Antibody swaps against a Chloroflexota cupin protein

The target is a cupin domain-containing protein from a Chloroflexota bacterium, possibly just one domain of it: MTGSNERLETSAWINPRQIAAAANVNGAVWSLTSSDLNMNVVVISADTPIQRHLNREVDVVVIAVAGEGIVLVDEDEYRLNPQEVLVIPVGAWRSVRPAGTSFSYMTIHRRRAGLWPTRKQ

The starting design is an antibody Fv, with each chain numbered sequentially: VH: QVQLVQSGSEVKKPGASVKVSCKASGYKFKYSGISWVRQAPGQGLEWMGWIHILSGLTKYGNNLQGRVTVTTDTSTATAYMEVRSLTSDDTAVYYCARIGTPQLILTKNVWGQGTLVTVSS VL: DVVMTQSPLSLPVTLGQPASISCRSSQSLVTSDGESLLNWFQQRPGQSPRRLIYKASERSSGVPDRFSGSGSGTTFTLKISRVEAEDVGIYYCMQNYQFPLTFGQGTKVEIK

The two are predicted to dock like this:
């Protein structure tokens, strides 16, 4: 159950648009976790937006894959089309919704400490 | 406080150039865009151009015939707007402003105090 | 270019009475999410413009609730429910739907 801590041993190749187009569900439809990186391909619809939340640990690269997305970062609204990139800094509040019916995007960030529990004793 | 502070008024002869500065404070200059807007005496507002500082992308008004250049110096948090080949029709107050674009909807808007440029022989 | 047309261009008002300013765009300003990218600015005498309204109806922070924006698509209205002395100035609509950004001609509001 700890494969998420393994060093990446070979090159990983994907086409995130093909992955998103083949998905039958919303949410993180593909993920890669290594000792250095977390990556996700995410598909959302108008009725399953990503609710406002805070990331206290990492900057997050967002790469738009399909559809137009609306990303709120603190108080400002970014409108992302495919191939556009938004980097959301650590400590910023964020939410994501489609502008139309659906939006697909990829996230990339360094490995978070939250995936590696720290005991206080 | 977020502020845009512009350089002082200028008097120019026809055929000269003018370069107006706009110094930003109270926010992360590199991660924003700046528009330039002018207002001839007794006339309305005319959008002149815009720069996205992080990428260097620029957009200009179609009626300016290539005479306007917008630039920045991130080390001093300063935007610049240059108008070449001045005529008396360029007599105006020139503003820099943080205003919305097709890609970025700002919840806060900021304008500089304006710089009067007078073009006379 | 998107042409923005305001009416009236001059609006004499009586203190305490309502005022209404219209703006029309030469094309739709509606995004794929149904918002209209239309702004209203106020320029008091001798001052820089300030934004009152964005996305056709959203009031900017610090703007009194006597100001309201309405409309969608190509037709928009700014209303002042009860005009006050500090409301004297020129009001502009502006679209940020596409570059170049464009303003209406302005509506001069003055106390009669």
């Amino acid at each position: 159950m700890t494969g998420s801590n393994e060093r990446l041993e070979t090159s990983a190749w994907i086409n995130p648009r093909q992955i998103a187009a083949a998905a039958n569900v919303n949410g993180a439809v593909w993920s890669l976790t290594s000792s250095d990186l977390n990556m996700n391909v995410v598909v959302i619809s108008a009725d399953t937006p990503i609710q406002r939340h805070l990331n206290r640990e990492v900057d997050v690269v967002v790469i738009a894959v399909a559809g137009e997305g609306i990303v709120l970062v603190d108080e400002d609204e970014y409108r992302l089309n495919p191939q556009e990139v938004l980097v959301i800094p650590v400590g910023a509040w964020r939410s994501v919704r489609p502008a139309g019916t659906s939006f697909s995007y990829m996230t990339i960030h360094r490995r978070r400490a939250g995936l590696w529990p720290t005991r206080k004793q | 406080q977020v502020q845009l502070v512009q350089s002082g008024s200028e008097v120019k002869k026809p055929g000269a150039s003018v370069k107006v500065s706009c110094k930003a404070s109270g926010y992360k200059f590199k991660y924003s865009g700046i528009s330039w807007v002018r207002q001839a005496p007794g006339q309305g507002l005319e959008w002149m151009g815009w720069i996205h500082i992080l990428s260097g992308l620029t957009k200009y008004g179609n009626n300016l015939q290539g005479r306007v250049t917008v630039t920045t110096d991130t080390s001093t948090a300063t935007a610049y707007m240059e108008v070449r080949s001045l005529t008396s029709d360029d007599t105006a107050v020139y503003y820099c402003a943080r205003i919305g674009t097709p890609q970025l909807i700002l919840t806060k808007n900021v304008w500089g105090q304006g710089t009067l440029v007078t073009v006379s022989s | 270019d998107v042409v923005m047309t305001q009416s009236p261009l001059s609006l004499p008002v009586t203190l305490g009475q309502p005022a209404s300013i219209s703006c029309r765009s030469s094309q739709s300003l509606v995004t794929s999410d149904g918002e209209s990218l239309l702004n209203w600015f106020q320029q008091r005498p001798g001052q820089s413009p300030r934004r009152l309204i964005y996305k056709a109806s959203e009031r900017s922070s610090g703007v009194p609730d006597r100001f309201s924006g309405s409309g969608s698509g190509t037709t928009f209205t700014l209303k002042i429910s009860r005009v006050e002395a500090e409301d004297v100035g020129i009001y502009y609509c502006m679209q940020n739907y596409q570059f170049p950004l464009t303003f209406g001609q302005g509506t001069k509001v003055e106390i009669k």

The target site comprises Ile70, Asp76, Glu77, Tyr78, Arg79 and Arg97 in strands, and Glu68, Glu75, Ala99 and Gly100 in loops. The binder meets it through VH CDR-H3 and VL CDR-L1 and CDR-L2. Below, binder residues carry a VH or VL label, and the other residues are the target's. Every structure and outcome here is computed, with no affinity measurement behind it.

Trial 1. Problem: Does swapping VH leucine 106 to alanine give a tighter predicted hold on the target? Solution: Seemingly not; the grip stays similar to the starting design's, and the swap is not kept. In CDR-H3, the leucine only grazes Asp76, while the alanine forms a backbone hydrogen bond with Glu77. VH Leu104 gains contact with Asp76, and VL Asp33 is no longer near the like-charged Glu77. However, VH Thr107 loses its packing on Glu75 and VL Asp33 its packing on Ile70, so the changes may cancel out.

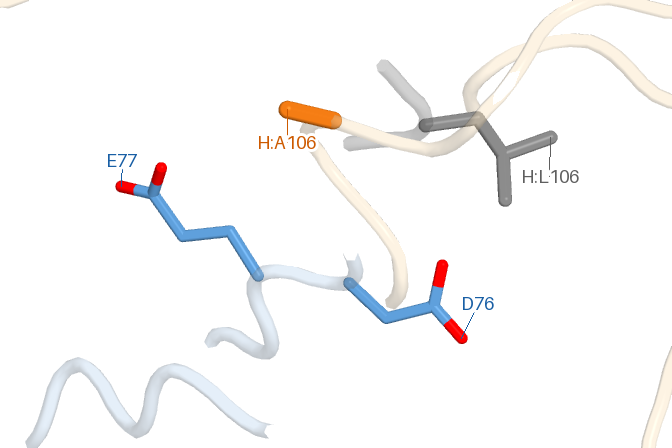
VH leucine 106 to alanine beside Asp76 and Glu77, with the old side chain gray, the new one orange and target residues blue. Here and below, any dashes link polar atoms that lie close in one sampled model; the text goes by what most predictions agree on, which may be fewer bonds.

Trial 2. Problem: Characterise the predicted binding outcome of VL lysine 55 to arginine. Solution: Greatly impaired binding, so the lysine stays. This CDR-L2 residue forms a salt bridge with Glu77 while lying near the positive Arg97. Arginine preserves the charge, yet the variant finds no reliable placement on the target. Its larger, flatter tip may fit less well.

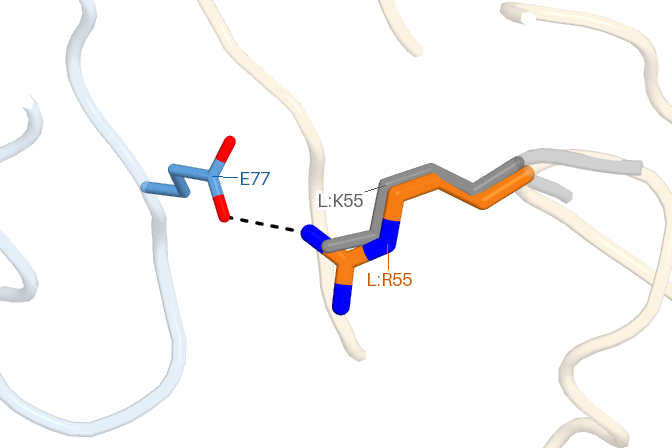
VL lysine 55 to arginine, with Glu77.

Trial 3. Problem: How do VH leucine 104 to phenylalanine, VH isoleucine 105 to lysine and VL serine 32 to valine together affect recognition? Solution: Predicted recognition suffers badly, and none is kept. Originally, VH Leu104 rests against Tyr78, VH Ile105 packs against Glu77 and pairs with its backbone, and VL Ser32 hydrogen-bonds to Glu68. The variant has no dependable modelled arrangement. Added bulk and charge could disturb CDR-H3, but no single swap can be blamed.

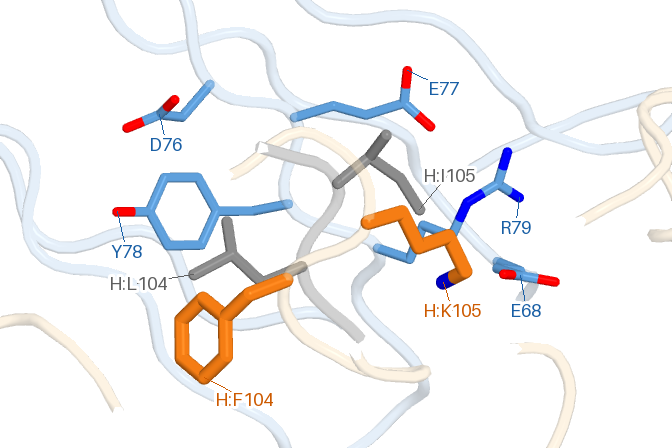
VH isoleucine 105 to lysine and leucine 104 to phenylalanine, laid onto the earlier pose, with Glu68, Asp76, Glu77, Tyr78 and Arg79.

Trial 4. Problem: Would VL serine 32 to leucine be a gain or a loss for binding? Solution: A predicted gain, making this the best design so far. The CDR-L1 position trades its hydrogen bond to Glu68 for packing against Ala99, and VL Asp33 no longer sits close to Glu77. An exposed hydrogen bond competes with water, so covering a small nonpolar patch may be worth more.

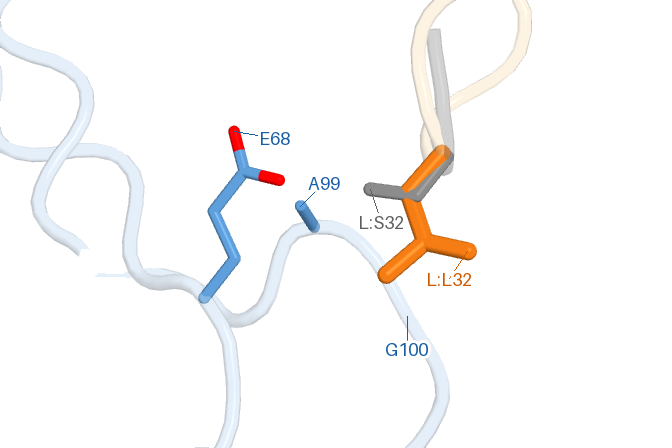
VL serine 32 to leucine, with Glu68, Ala99 and Gly100.

Trial 5. Problem: Does combining VH leucine 104 to glycine, VH leucine 106 to isoleucine and VL aspartate 33 to leucine tighten the hold? Solution: Seemingly not; the predicted grip loosens drastically, and all three are dropped. No convincing complex emerges. Glycine removes the side chain lying against Tyr78, and leucine cannot reproduce the salt bridges from VL Asp33 to Arg79 and Arg97. Either loss could matter, and although VH Leu106 only brushes Asp76, the three effects cannot be separated.

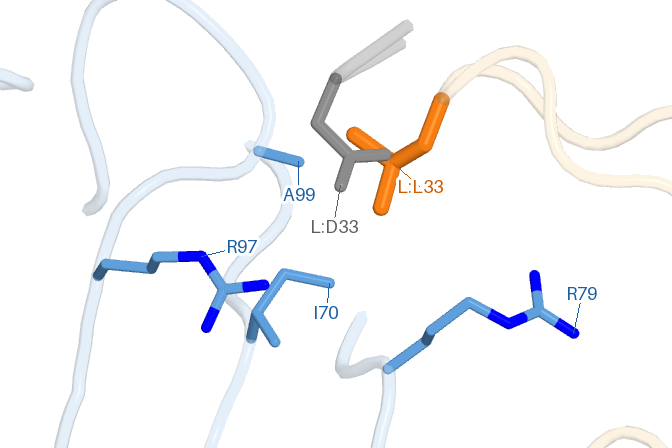
VL aspartate 33 to leucine, with Ile70, Arg79, Arg97 and Ala99.

Trial 6. Problem: Characterise the predicted binding outcome of VL leucine 32 to phenylalanine. Solution: Impaired binding, so the leucine remains. Both side chains pack against Ala99, but with phenylalanine, VL Asp33 again lies near the negative Glu77. The rigid ring may suit this loop surface less well and nudge its neighbour toward a repulsive contact.

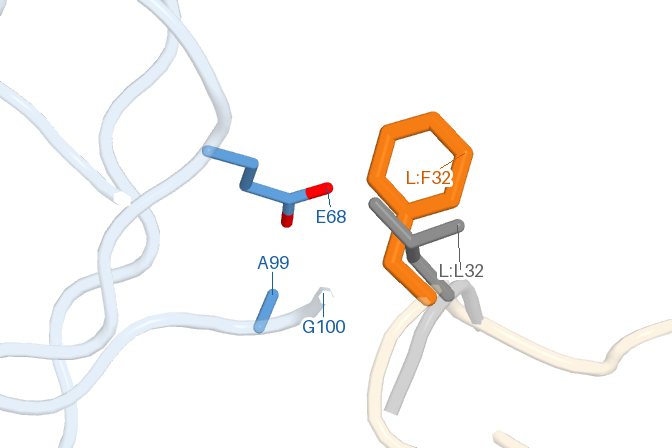
VL leucine 32 to phenylalanine, with Glu68, Ala99 and Gly100.

Trial 7. Problem: Could you help me understand how VH proline 102 to glutamate affects recognition? Solution: Predicted recognition suffers severely, and the proline is retained. It makes only glancing contact with Arg79, yet the glutamate variant cannot be placed with confidence. That small contact does not explain the loss. Proline restricts the backbone, so it may shape CDR-H3 for the pairing of VH Gln103 with Arg79 and VH Ile105 with Glu77.

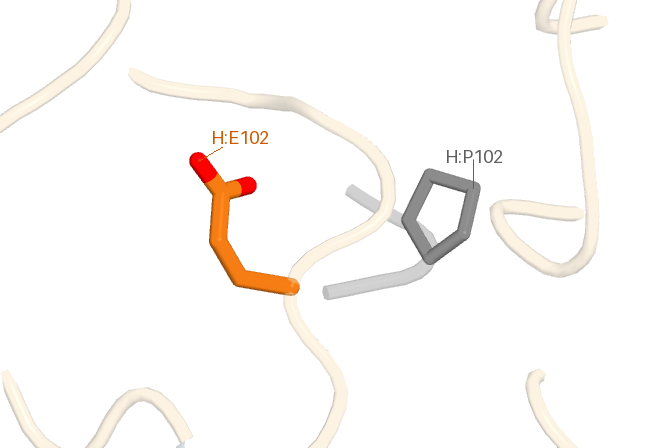
VH proline 102 to glutamate, laid onto the earlier pose, with no target residue near enough to draw.

Trial 8. Problem: Would VH threonine 107 to arginine be a gain or a loss? Solution: A gain in predicted binding, and the variant becomes the best design so far. Both residues pack against Glu75 and make a backbone hydrogen bond to Asp76, so the contacts do not account for the difference. A long, positive side chain plausibly suits the acidic run of Glu75, Asp76 and Glu77, although no salt bridge from it appears in this model.

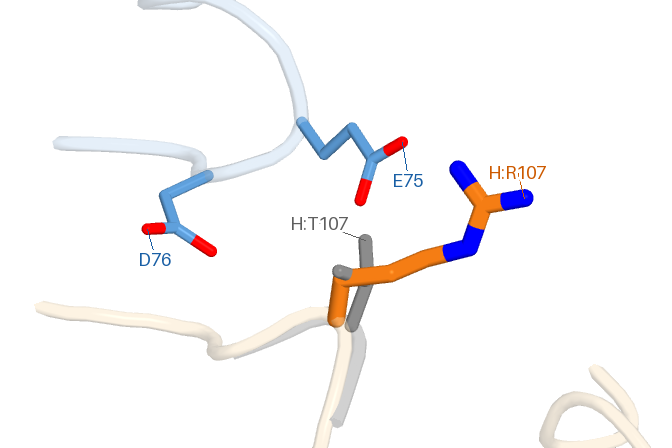
VH threonine 107 to arginine, with Glu75 and Asp76.

Trial 9. Problem: With VL Leu32 and VH Arg107 in place, does VL lysine 55 to arginine hold the target more tightly? Solution: Seemingly not; the predicted grip loosens, and lysine stays. This time the complex can be modelled. Arginine keeps the salt bridge to Glu77 and even avoids the lysine's closeness to Arg79 and Arg97. These contacts leave the decline unexplained, but lysine is preferred in both backgrounds.

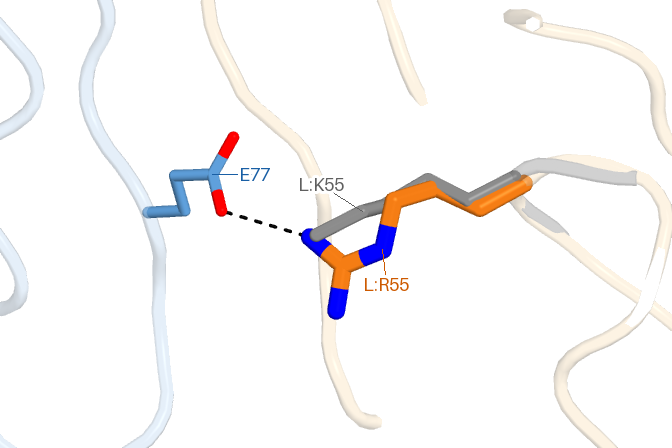
VL lysine 55 to arginine, shown with Glu77.

Trial 10. Problem: Characterise the predicted binding outcome of VH glycine 33 to threonine. Solution: Essentially unchanged binding, and the swap is not carried forward. Neither residue at this CDR-H1 position makes lasting contact with the target. There seems to be room for a small side chain, but nothing for it to engage.

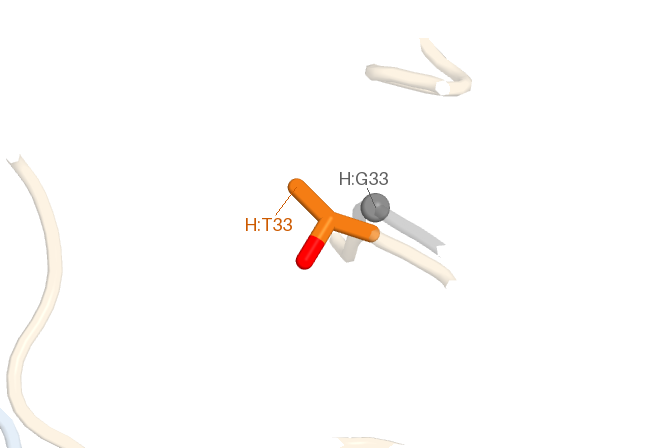
VH glycine 33 to threonine, with no target residue near enough to draw.

Trial 11. Problem: I wonder what VL phenylalanine 99 to tryptophan does to recognition. Solution: Predicted recognition looks essentially the same, so phenylalanine remains. Neither aromatic ring, in CDR-L3, touches the target consistently. Elsewhere, VH Arg107 gains a salt bridge with Glu75, which shows that an extra modelled contact need not bring an overall improvement.

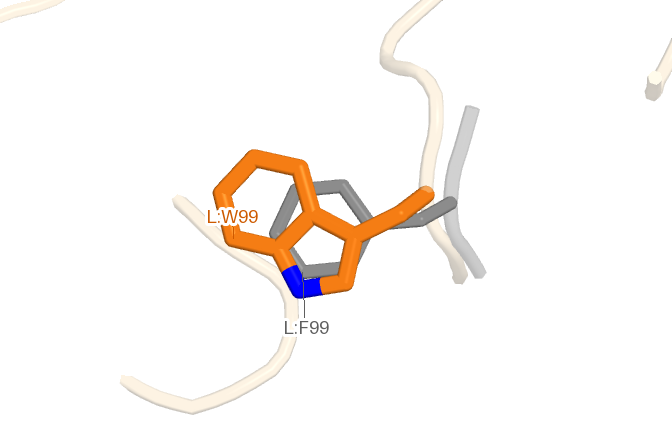
VL phenylalanine 99 to tryptophan, with no target residue near enough to draw.

Trial 12. Problem: Would VH asparagine 109 to threonine, VL glutamate 35 to serine and VL serine 36 to asparagine together be a gain or a loss? Solution: A predicted gain, and all three enter the best design so far. In CDR-L1, VL Glu35 only skims Arg79, whereas the shorter serine hydrogen-bonds to it. VL Thr31 also gains a hydrogen bond to Arg79, and VH Arg107 forms the salt bridge with Glu75. VH 109 and VL 36 have no persistent target contact before or after. A better polar fit around Arg79 is a plausible cause, but no swap is tested alone.

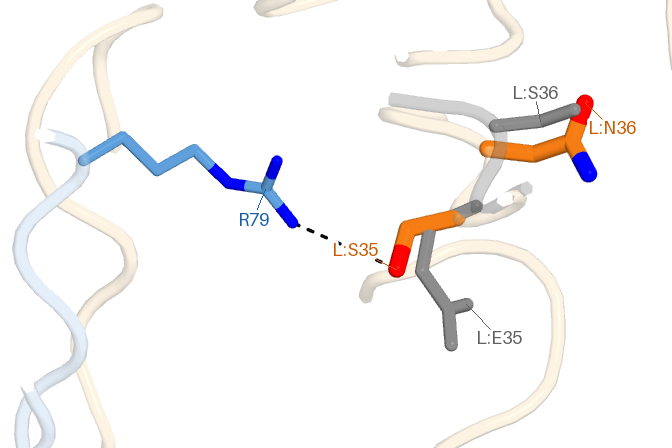
VL glutamate 35 to serine and serine 36 to asparagine, with Arg79.

Trial 13. Problem: Does the VL aspartate 33 to arginine variant hold on more tightly? Solution: Seemingly not; its predicted grip is far weaker, and the swap is discarded. The aspartate bridges Arg79 and Arg97, packs against Ile70 and Ala99, and hydrogen-bonds backbone to backbone with Ala99. With arginine, no trustworthy binding arrangement is found. Placing a bulky positive group beside two target arginines probably replaces attraction with repulsion and crowding.

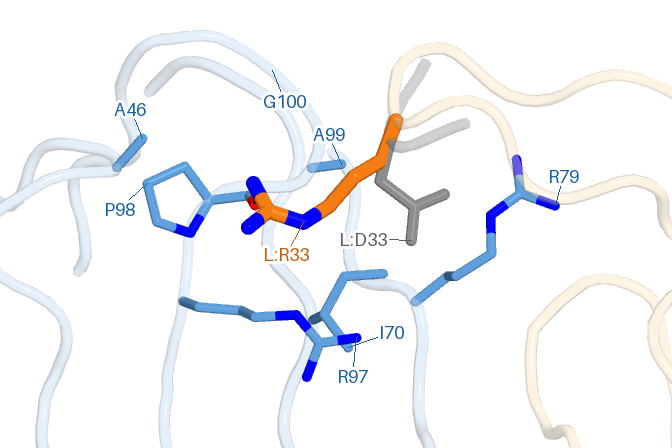
VL aspartate 33 to arginine, with Ala46, Ile70, Arg79, Arg97, Pro98, Ala99 and Gly100.

Trial 14. Problem: Characterise the predicted binding outcome of VL aspartate 33 to glutamine. Solution: Severely impaired binding, so aspartate is kept. Glutamine hydrogen-bonds to Arg97 and still packs against Ala99, but both salt bridges, the Ile70 contact and the backbone bond disappear. VL Thr31 and VL Ser35 also lose their hydrogen bonds to Arg79, and VL Leu32 loses contact with Gly100. Polarity alone seems insufficient: the short, negative side chain appears to anchor the surrounding loop.

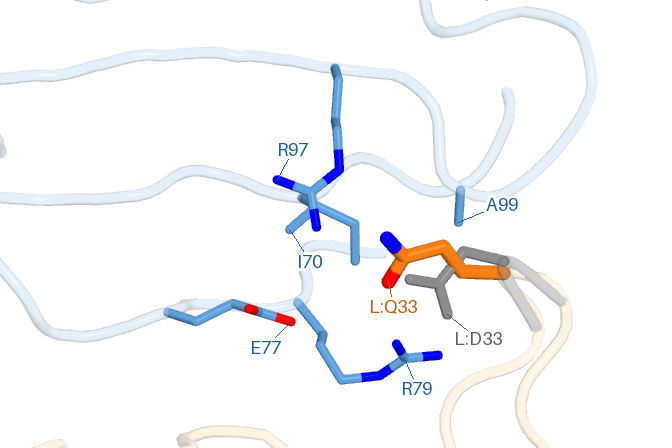
VL aspartate 33 to glutamine, with Ile70, Glu77, Arg79, Arg97 and Ala99.

Trial 15. Problem: Could you explain the effect of VL leucine 32 to tyrosine on recognition? Solution: Predicted recognition suffers greatly, and leucine stays. Leucine packs against Ala99 and Gly100, while tyrosine makes only faint contact with Glu68 and Ala99. VL Thr31 stops packing against Arg79, and VL Asp33 comes near Glu77, as it does with phenylalanine. Both results suggest that an aromatic ring here seats CDR-L1 less well.

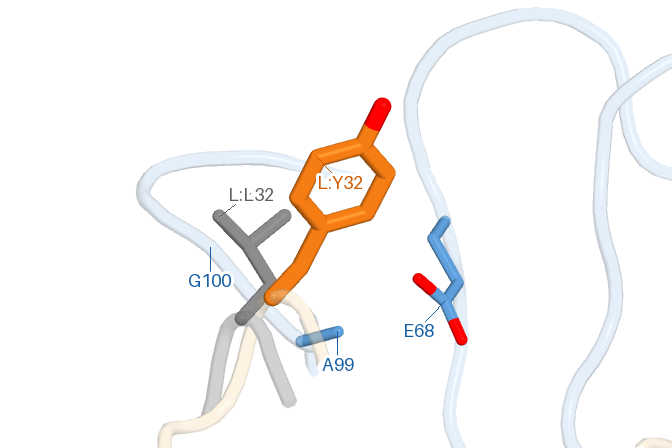
VL leucine 32 to tyrosine, with Glu68, Ala99 and Gly100.

The overall best is the design from trial 12, carrying VH Arg107 and Thr109 with VL Leu32, Ser35 and Asn36. It has a confidently modelled interface and is predicted to bind far better than the start: VH: QVQLVQSGSEVKKPGASVKVSCKASGYKFKYSGISWVRQAPGQGLEWMGWIHILSGLTKYGNNLQGRVTVTTDTSTATAYMEVRSLTSDDTAVYYCARIGTPQLILRKTVWGQGTLVTVSS VL: DVVMTQSPLSLPVTLGQPASISCRSSQSLVTLDGSNLLNWFQQRPGQSPRRLIYKASERSSGVPDRFSGSGSGTTFTLKISRVEAEDVGIYYCMQNYQFPLTFGQGTKVEIK

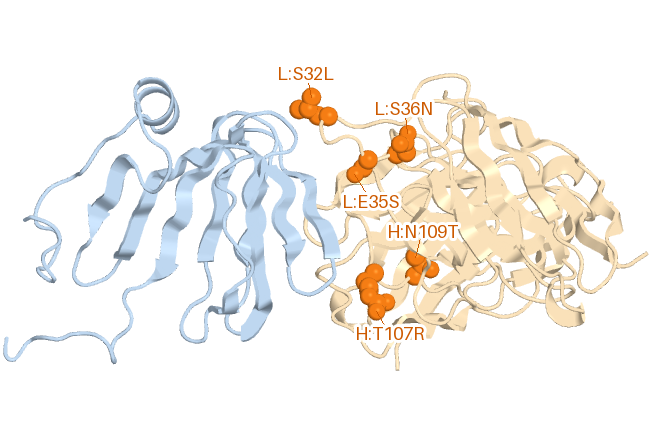
The whole final complex, with the target pale blue, the binder pale orange and side chains that differ from the start as orange spheres.

What does this target want from a binder? In CDR-L1, the predictions favor aspartate at VL 33 to bridge Arg79 and Arg97, and leucine at VL 32 to cover Ala99 and Gly100. Small hydroxyl side chains at VL 31 and VL 35 add hydrogen bonds to Arg79, though their separate value is untested. Facing the acidic residues, the predictions favor lysine at VL 55 for Glu77 and arginine at VH 107 for Glu75. They also favor keeping VH Pro102 ahead of the CDR-H3 stretch in which VH Gln103 and VH Ile105 pair with the target's backbone and VH Leu104 lies against Tyr78.

The predictions argue against removing or reversing the charge at VL 33, aromatic rings at VL 32, arginine at VL 55 and glutamate at VH 102. The single swaps tried at VH 33, VH 106 and VL 99, where side chains make little or no target contact, leave predicted binding about the same.